# A minibinder for the edge of a leucine-rich repeat domain

The target was a leucine-rich repeat domain from a flowering plant (Pentapetalae), annotated as a disease resistance R13L4/SHOC-2-like protein.

Target sequence: MTGSLSPSLCKLDKLTTLIVADWKDISGEIPACVTSLPDLRILELIGNKITGQIPENIGQLSKLTVLNLADNKICGSIPASIVNLGKLKHLELSNNQLTGEIPSDIGKLGMDLSHNHLCGPIPNGSPFDHLEASSFSNNDCLCGSPLRTC

Starting binder, 67 residues: KLKAFVKFKTEDGDEEEVELEQEGDDEEAQEKLLKKARKAKKKFEKKMKKKGKKGKVKKFQVIIEDN

Predicted starting complex, target first:
Amino acid sequence: MTGSLSPSLCKLDKLTTLIVADWKDISGEIPACVTSLPDLRILELIGNKITGQIPENIGQLSKLTVLNLADNKICGSIPASIVNLGKLKHLELSNNQLTGEIPSDIGKLGMDLSHNHLCGPIPNGSPFDHLEASSFSNNDCLCGSPLRTC
Amino acid sequence: KLKAFVKFKTEDGDEEEVELEQEGDDEEAQEKLLKKARKAKKKFEKKMKKKGKKGKVKKFQVIIEDN
Repeated sequence: MTGSLSPSLCKLDKLTTLIVADWKDISGEIPACVTSLPDLRILELIGNKITGQIPENIGQLSKLTVLNLADNKICGSIPASIVNLGKLKHLELSNNQLTGEIPSDIGKLGMDLSHNHLCGPIPNGSPFDHLEASSFSNNDCLCGSPLRTC
Repeated sequence: KLKAFVKFKTEDGDEEEVELEQEGDDEEAQEKLLKKARKAKKKFEKKMKKKGKKGKVKKFQVIIEDN
């Protein structure tokens, strides 16, 4: 009943969309080579058993508009390179095991970082000053608007 | 031209695979193709409900390539 994302996915150099929602038995890590897919616009792996970290070079996906990894077992920090996703419209990372701080300088986008182990100040300014508190709820020690003052 | 390979599976274990196409290769074309995939999902759900089953799709996969 278990499977994992094969690195052979990275040979699909014309791939623009990969959605695998609620398969429940997809496990293992996101192959790092996914960051080399030149035309990828949507990566959605919601509701699986994916582990490990978000690939450090995720920011190389210059056409990415949606990153949805909600409802998995992803750990580690949000990679600093996420700020390089200039076309990103939706960052959905809720219900994982992410730690550390939220990178600053993320562009204008919708996000949900709730139900993780994030800590530290929420960056000031856009987009953070336009997001609801529920986007940051149920973390370890996040502070700053829209949450309580640090 | 974009081509979608769509797979969905209901709570009762019923499956369907469809292939869909959309002219263009930009963001607008991709959005149109995803709408077609979602319509196919809803059509399949209605079909399963007419057979007296729990027609809700629980597992959903879409692969889109630029051809």

The site centred on the target's strand from T16 to A21, flanked by loops carrying K14, L15 and W23, with R41 and K89 to one side. The binder laid its third strand along this edge, and its first helix and the preceding loop faced R41. All structures and binding outcomes here came from a prediction model, not from experiments. Each variant was built on, and compared with, the best design so far, called the working design. Mutated residues always belong to the binder, and their contact partners to the target.

## The helix and the third strand

Q30->V, in the helix, was predicted to impair binding. Glutamine had hydrogen-bonded to the backbone of target T16 and to T17 while lying against R41. Valine only grazed them, and binder D26 lost its backbone hydrogen bond to R41. A short, apolar side chain seemed a poor match for these polar neighbours.

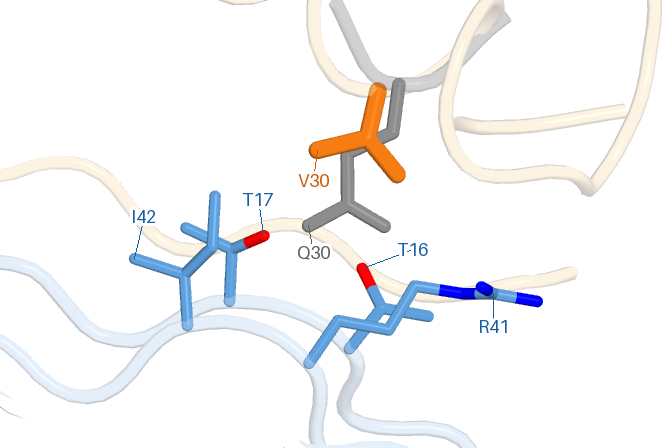
Q30->V beside target T16, T17, R41 and I42, with the old side chain in gray, the new in orange and target residues in blue. Each close-up shows one of several predicted models, with close polar atoms joined by dashes; the text counts only contacts that most of the models share.

Q61->L, in the third strand, was expected to enhance affinity. Glutamine had rested against target W23, while leucine reached both W23 and M1, probably giving these hydrophobic side chains a more suitable partner than an amide. L61 entered the working design.

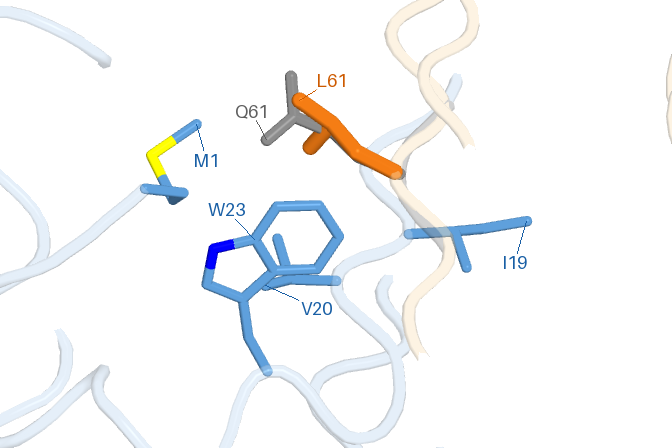
Q61->L with target M1, I19, V20 and W23.

Q30->R was predicted to be severely damaging. Where glutamine had hydrogen-bonded to target T16, T17 and R41, there were no new contacts to read, because the model could not place the binder reliably. Extra length and a positive charge beside R41 were plausible causes.

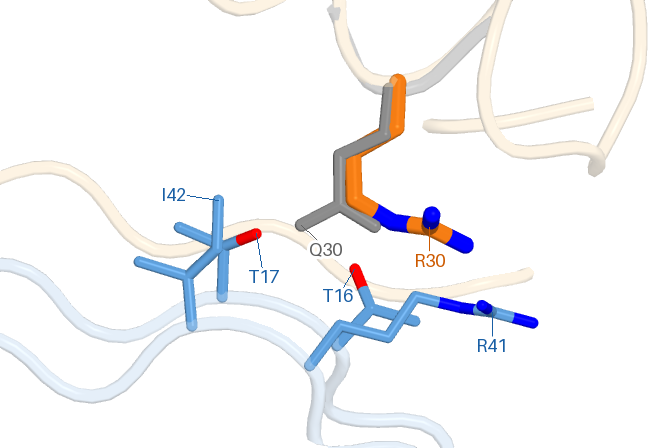
Q30->R with target T16, T17, R41 and I42.

K59->R and F60->H, together in the third strand, were predicted to be tolerated. Lysine had lain against target W23 and paired with target D25, whereas arginine formed a salt bridge with D22. Histidine kept the backbone hydrogen bond to A21 and also leaned on it, while binder L61 lost W23. The exchanges may have balanced out, and neither mutation was kept.

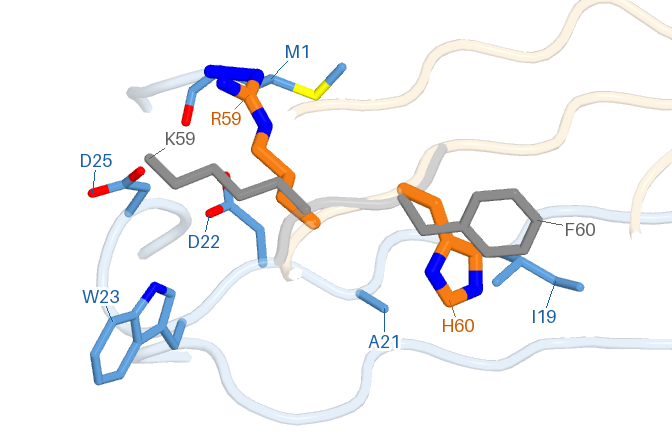
K59->R and F60->H with target M1, I19, A21, D22, W23 and D25.

Back in the helix, Q30->T was expected to leave affinity about unchanged. Threonine gave up glutamine's hydrogen bonds and merely brushed target T17, R41 and I42, while binder F60 gained contact with I19. Those bonds were thus dispensable here, and threonine's polarity may have separated it from the similarly shaped valine. Q30 stayed.

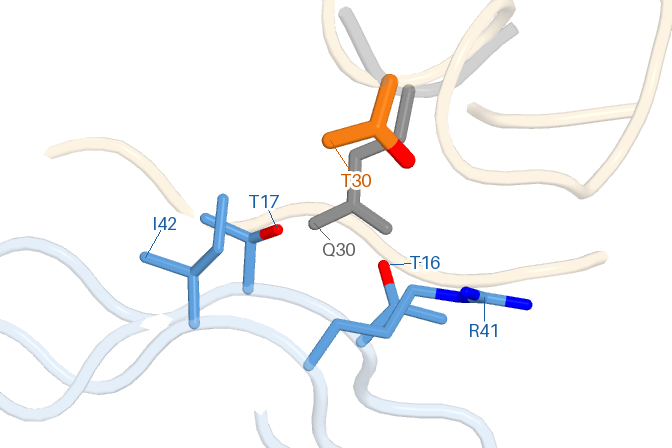
Q30->T with target T16, T17, R41 and I42.

L61->V was predicted to be neutral. Valine held target W23 but no longer reached M1, while binder K59 gained contact with D22, and F60 with I19 and A21. Hydrophobic contact with the tryptophan appeared to matter more than reaching M1. Leucine remained.

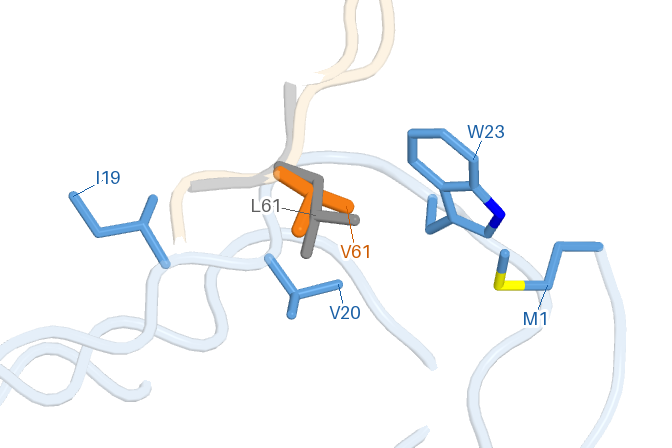
L61->V with target M1, I19, V20 and W23.

## The acidic loop and the ends of the strand

With D26->K, in the loop before the helix, the binder was predicted to bind more weakly. Aspartate's backbone had hydrogen-bonded to target R41, but lysine hardly met R41 or D39. Binder D25 also lost its backbone bond to R41, and binder E27 its salt bridge to K89, suggesting that the whole loop had been disturbed.

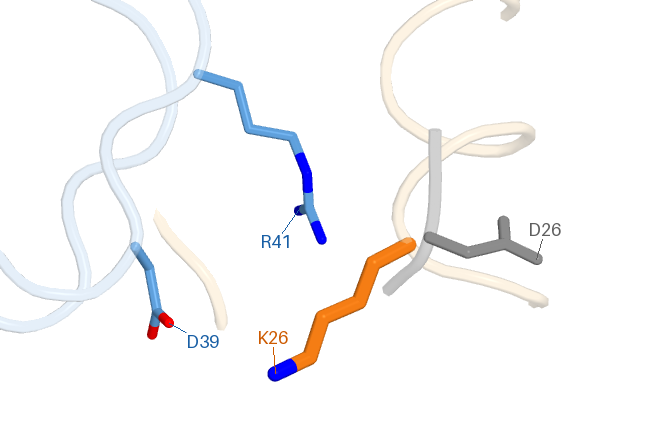
D26->K with target D39 and R41.

L61->M was predicted to be tolerated and was not adopted. Methionine added target V20 to leucine's contacts with M1 and W23, and the backbone of binder F60 gained a hydrogen bond to W23. As with valine, hydrophobic character seemed to count for more than exact shape.

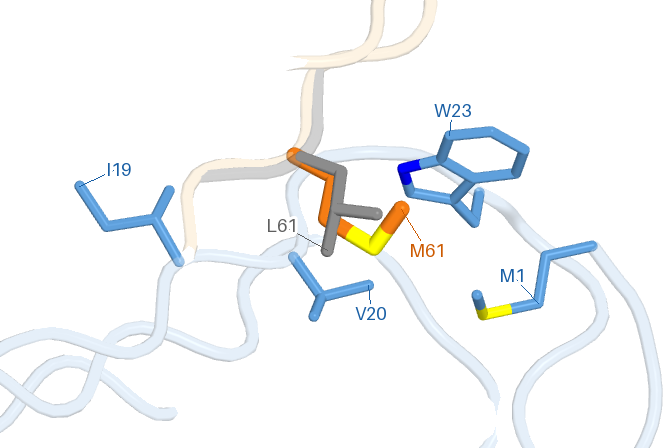
L61->M with target M1, I19, V20 and W23.

At the strand's far end, D66->A was expected to have little effect on affinity. Alanine preserved the backbone hydrogen bond to target K14 and removed a negative charge near D39, and binder F60 again bonded to W23. The repulsion was apparently mild, and the aspartate stayed.

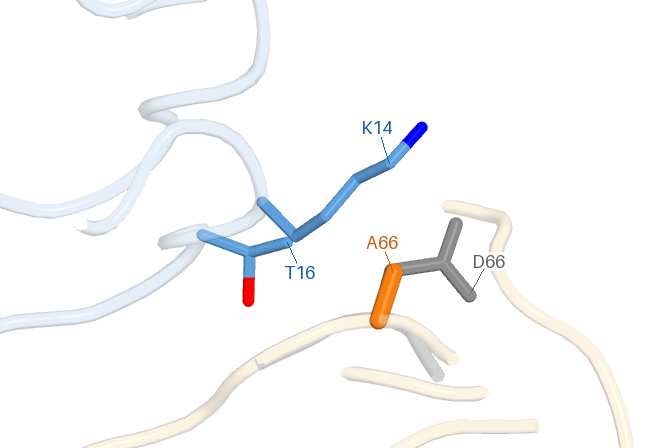
D66->A with target K14 and T16.

D26->E was predicted to destabilize the complex. Glutamate replaced the backbone bond to target R41 with a salt bridge but brought its charge near D39. Although binder F60 gained its bond to W23, the links from binder D25 to R41 and E27 to K89 disappeared again. Since both charges had fared poorly, the loop probably depended on aspartate's short geometry.

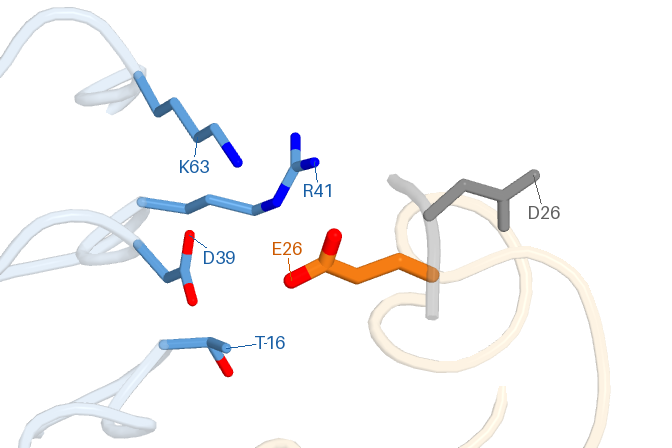
D26->E with target T16, D39, R41 and K63.

## The helix face

Q30->N was predicted to be advantageous. One methylene shorter, asparagine still hydrogen-bonded to target T16 and T17 and lay against R41, though it no longer bonded to the arginine. Binder D25 lost its bond to R41 too, but binder L34 now met I19. The shorter amide may have let the helix settle closer. N30 joined L61 in the working design.

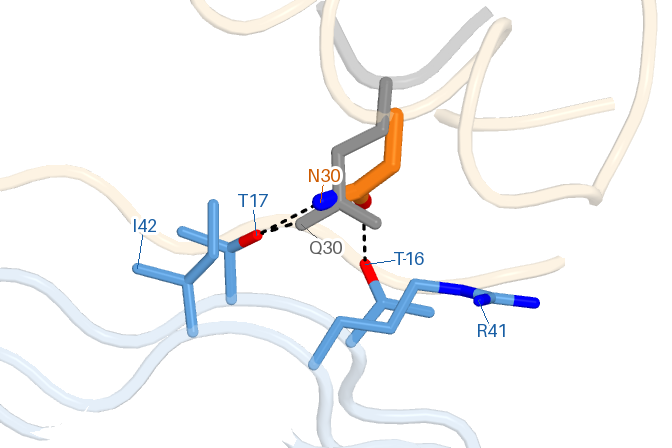
Q30->N with target T16, T17, R41 and I42.

E27->L, at the start of the helix, was expected to reduce affinity. The salt bridge to target K89 gave way to packing against R41 and T65. On this polar, basic patch, a hydrophobic contact seemed a poor substitute for a charge pair.

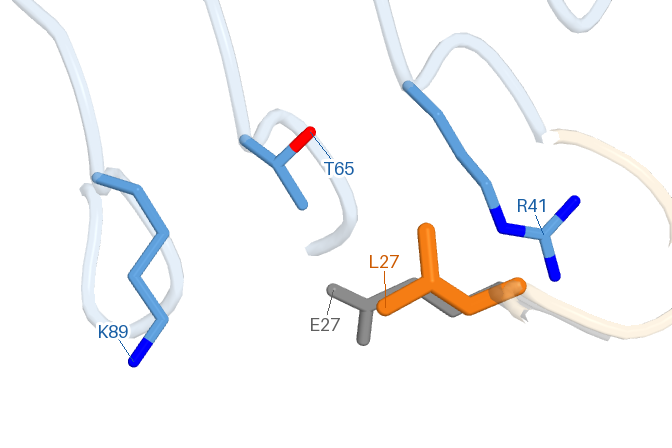
E27->L with target R41, T65 and K89.

## The strand pairing and the chain ends

V62->R, in the middle of the third strand, was predicted to impair binding drastically. Valine had both paired with the backbone of target I19 and packed against its side chain. With arginine, no trustworthy arrangement of the complex emerged, perhaps because a long, charged residue could not fit this hydrophobic spot.

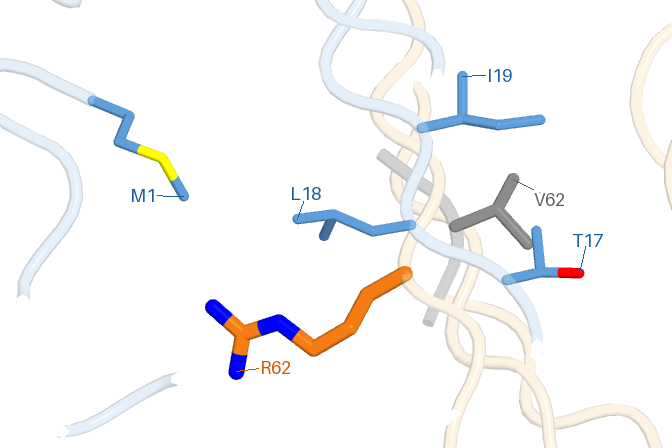
V62->R, laid onto the earlier design's pose, with target M1, T17, L18 and I19.

Further along the strand, I63->T with E65->D was predicted to be damaging. Threonine, like isoleucine, only skimmed target L15, T17 and L18, while aspartate lost glutamate's packing against L15. Binder L61 gained V20, and binder D66 no longer lay near D39. Lost cover over L15 or a weaker tendency to form a strand could have been responsible, but the two mutations could not be separated.

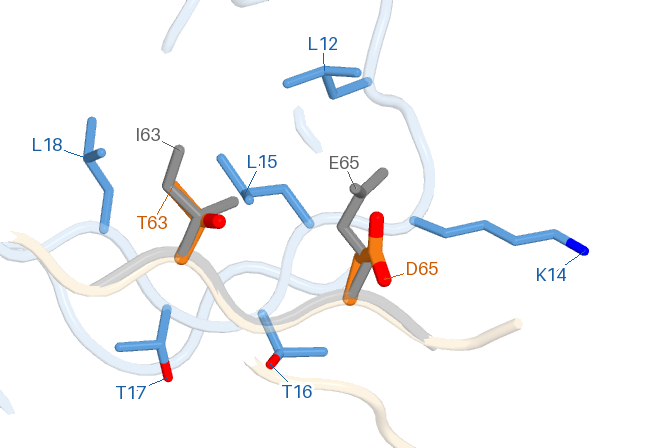
I63->T and E65->D with target L12, K14, L15, T16, T17 and L18.

With F8->M in the first strand and N67->Q at the C terminus, the binder was predicted to bind more tightly. Neither position touched the target consistently before or after, so the contacts did not explain the gain, and neither mutation could be credited alone. Both passed into the working design.

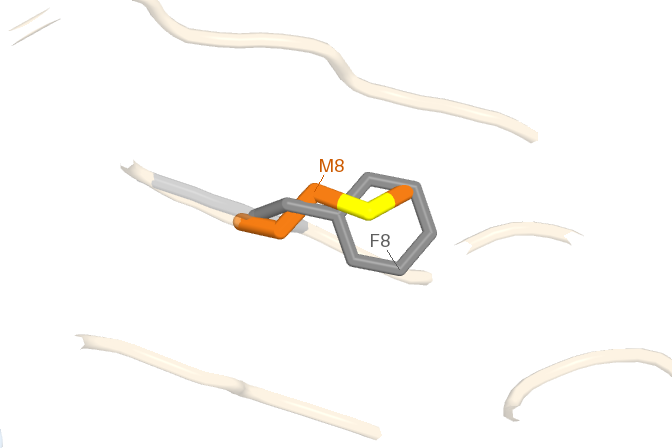
F8->M, with no target residue close enough to be drawn.

## The aromatic patch and the threonine pair

K7->Q in the first strand, combined with N30->Y in the helix, was expected to reduce affinity sharply. Glutamine lay against target W23 as lysine had, while tyrosine packed against T16 and R41 without asparagine's hydrogen bonds. Binder L34 lost I19, E65 gained K14, and D66 was no longer near D39. The bulky ring may have wedged the helix away, although a contribution from Q7 could not be excluded.

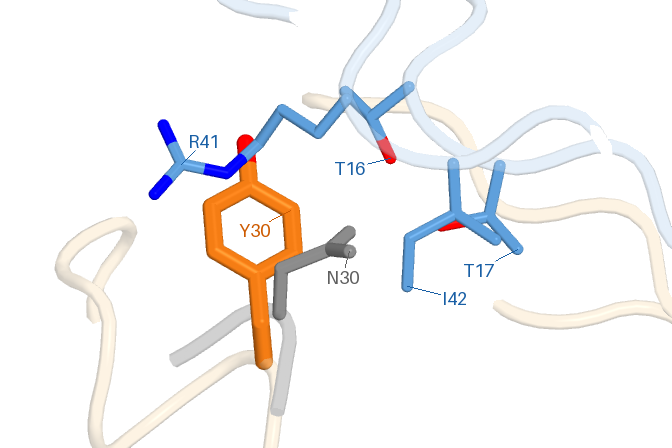
N30->Y with target T16, T17, R41 and I42.

I64->Y, in the third strand, was predicted to destabilize the complex markedly. Isoleucine had made backbone hydrogen bonds to target T16 and T17 and packed against T17. Tyrosine scarcely reached K14, L15 and T16, and the binder shifted. Binder F60 traded its backbone bond to A21 for packing on L18, V20 and W23, while L34 lost I19 and K59 lost W23. The ring was probably too large for the strands to stay in register.

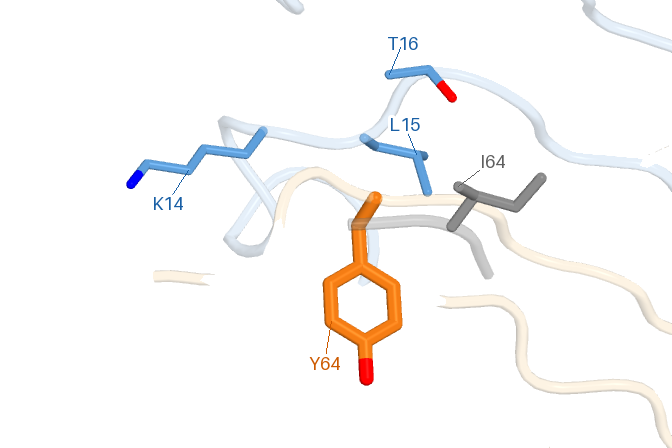
I64->Y, with the old binder laid onto the new pose, beside target K14, L15 and T16.

F60->Y was predicted to be tolerated. Tyrosine retained the backbone bonds to target A21 and W23 and added contact with I19, while binder L34 moved from I19 to I42. The hydroxyl appeared to offer no net benefit, so phenylalanine stayed.

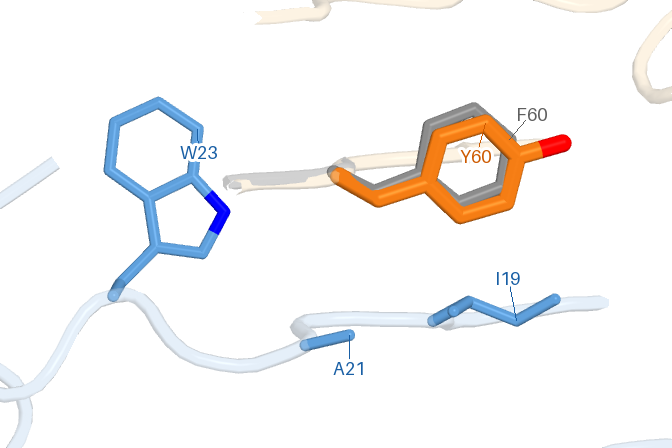
F60->Y with target I19, A21 and W23.

E27->R in the helix, together with F60->I in the strand, was predicted to be highly damaging. Arginine lost the salt bridge to target K89 and made only glancing contact with R41. Isoleucine kept the backbone bond to A21 but not that to W23, while binder L34 lost I19 and L61 gained M1. Charge reversal beside a basic patch was a likely cause, consistent with E27->L, but losing the ring may also have mattered.

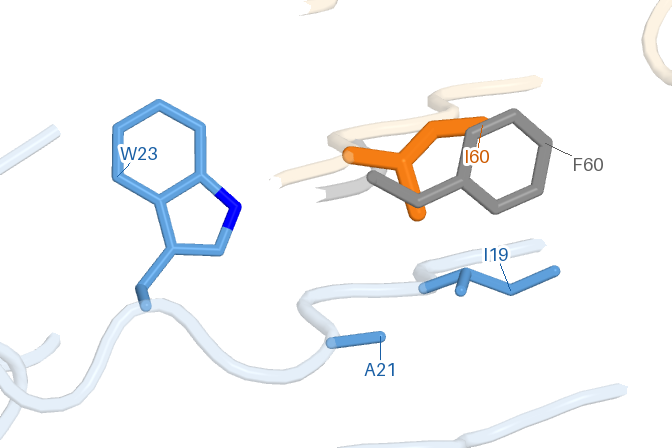
F60->I with target I19, A21 and W23.

## What this target wants

The best design carried F8->M, Q30->N, Q61->L and N67->Q. It was predicted to bind much more tightly than the starting binder, with a confidently modelled interface.

Final sequence: KLKAFVKMKTEDGDEEEVELEQEGDDEEANEKLLKKARKAKKKFEKKMKKKGKKGKVKKFLVIIEDQ

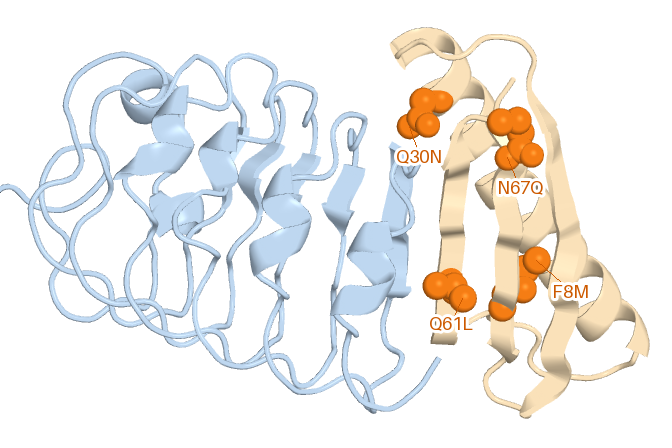
The final complex, with the target in pale blue, the binder in pale orange and side chains that differ from the start as orange spheres.

The predictions favored a binder strand paired along the target's edge, with backbone hydrogen bonds from binder positions 60, 62, 64 and 66 to target A21, I19, T16/T17 and K14, respectively. Positions 62 and 64 did best with their branched hydrophobic residues, and arginine at 62 or tyrosine at 64 disrupted the pose. Position 60 accepted phenylalanine or tyrosine, and 66 did not need its charge. At 61, leucine, valine and methionine served about equally against target W23, which binder K7 and K59 also contacted.

On the helix side, the models preferred a compact polar residue at binder position 30, ideally asparagine, facing target T16 and T17, with binder L34 resting on I19. They also favored glutamate at 27 opposite target K89 and aspartate at 26 in the loop. The changes they disfavored put bulk at 30, removed the acid at 27, or lengthened the side chain at 26.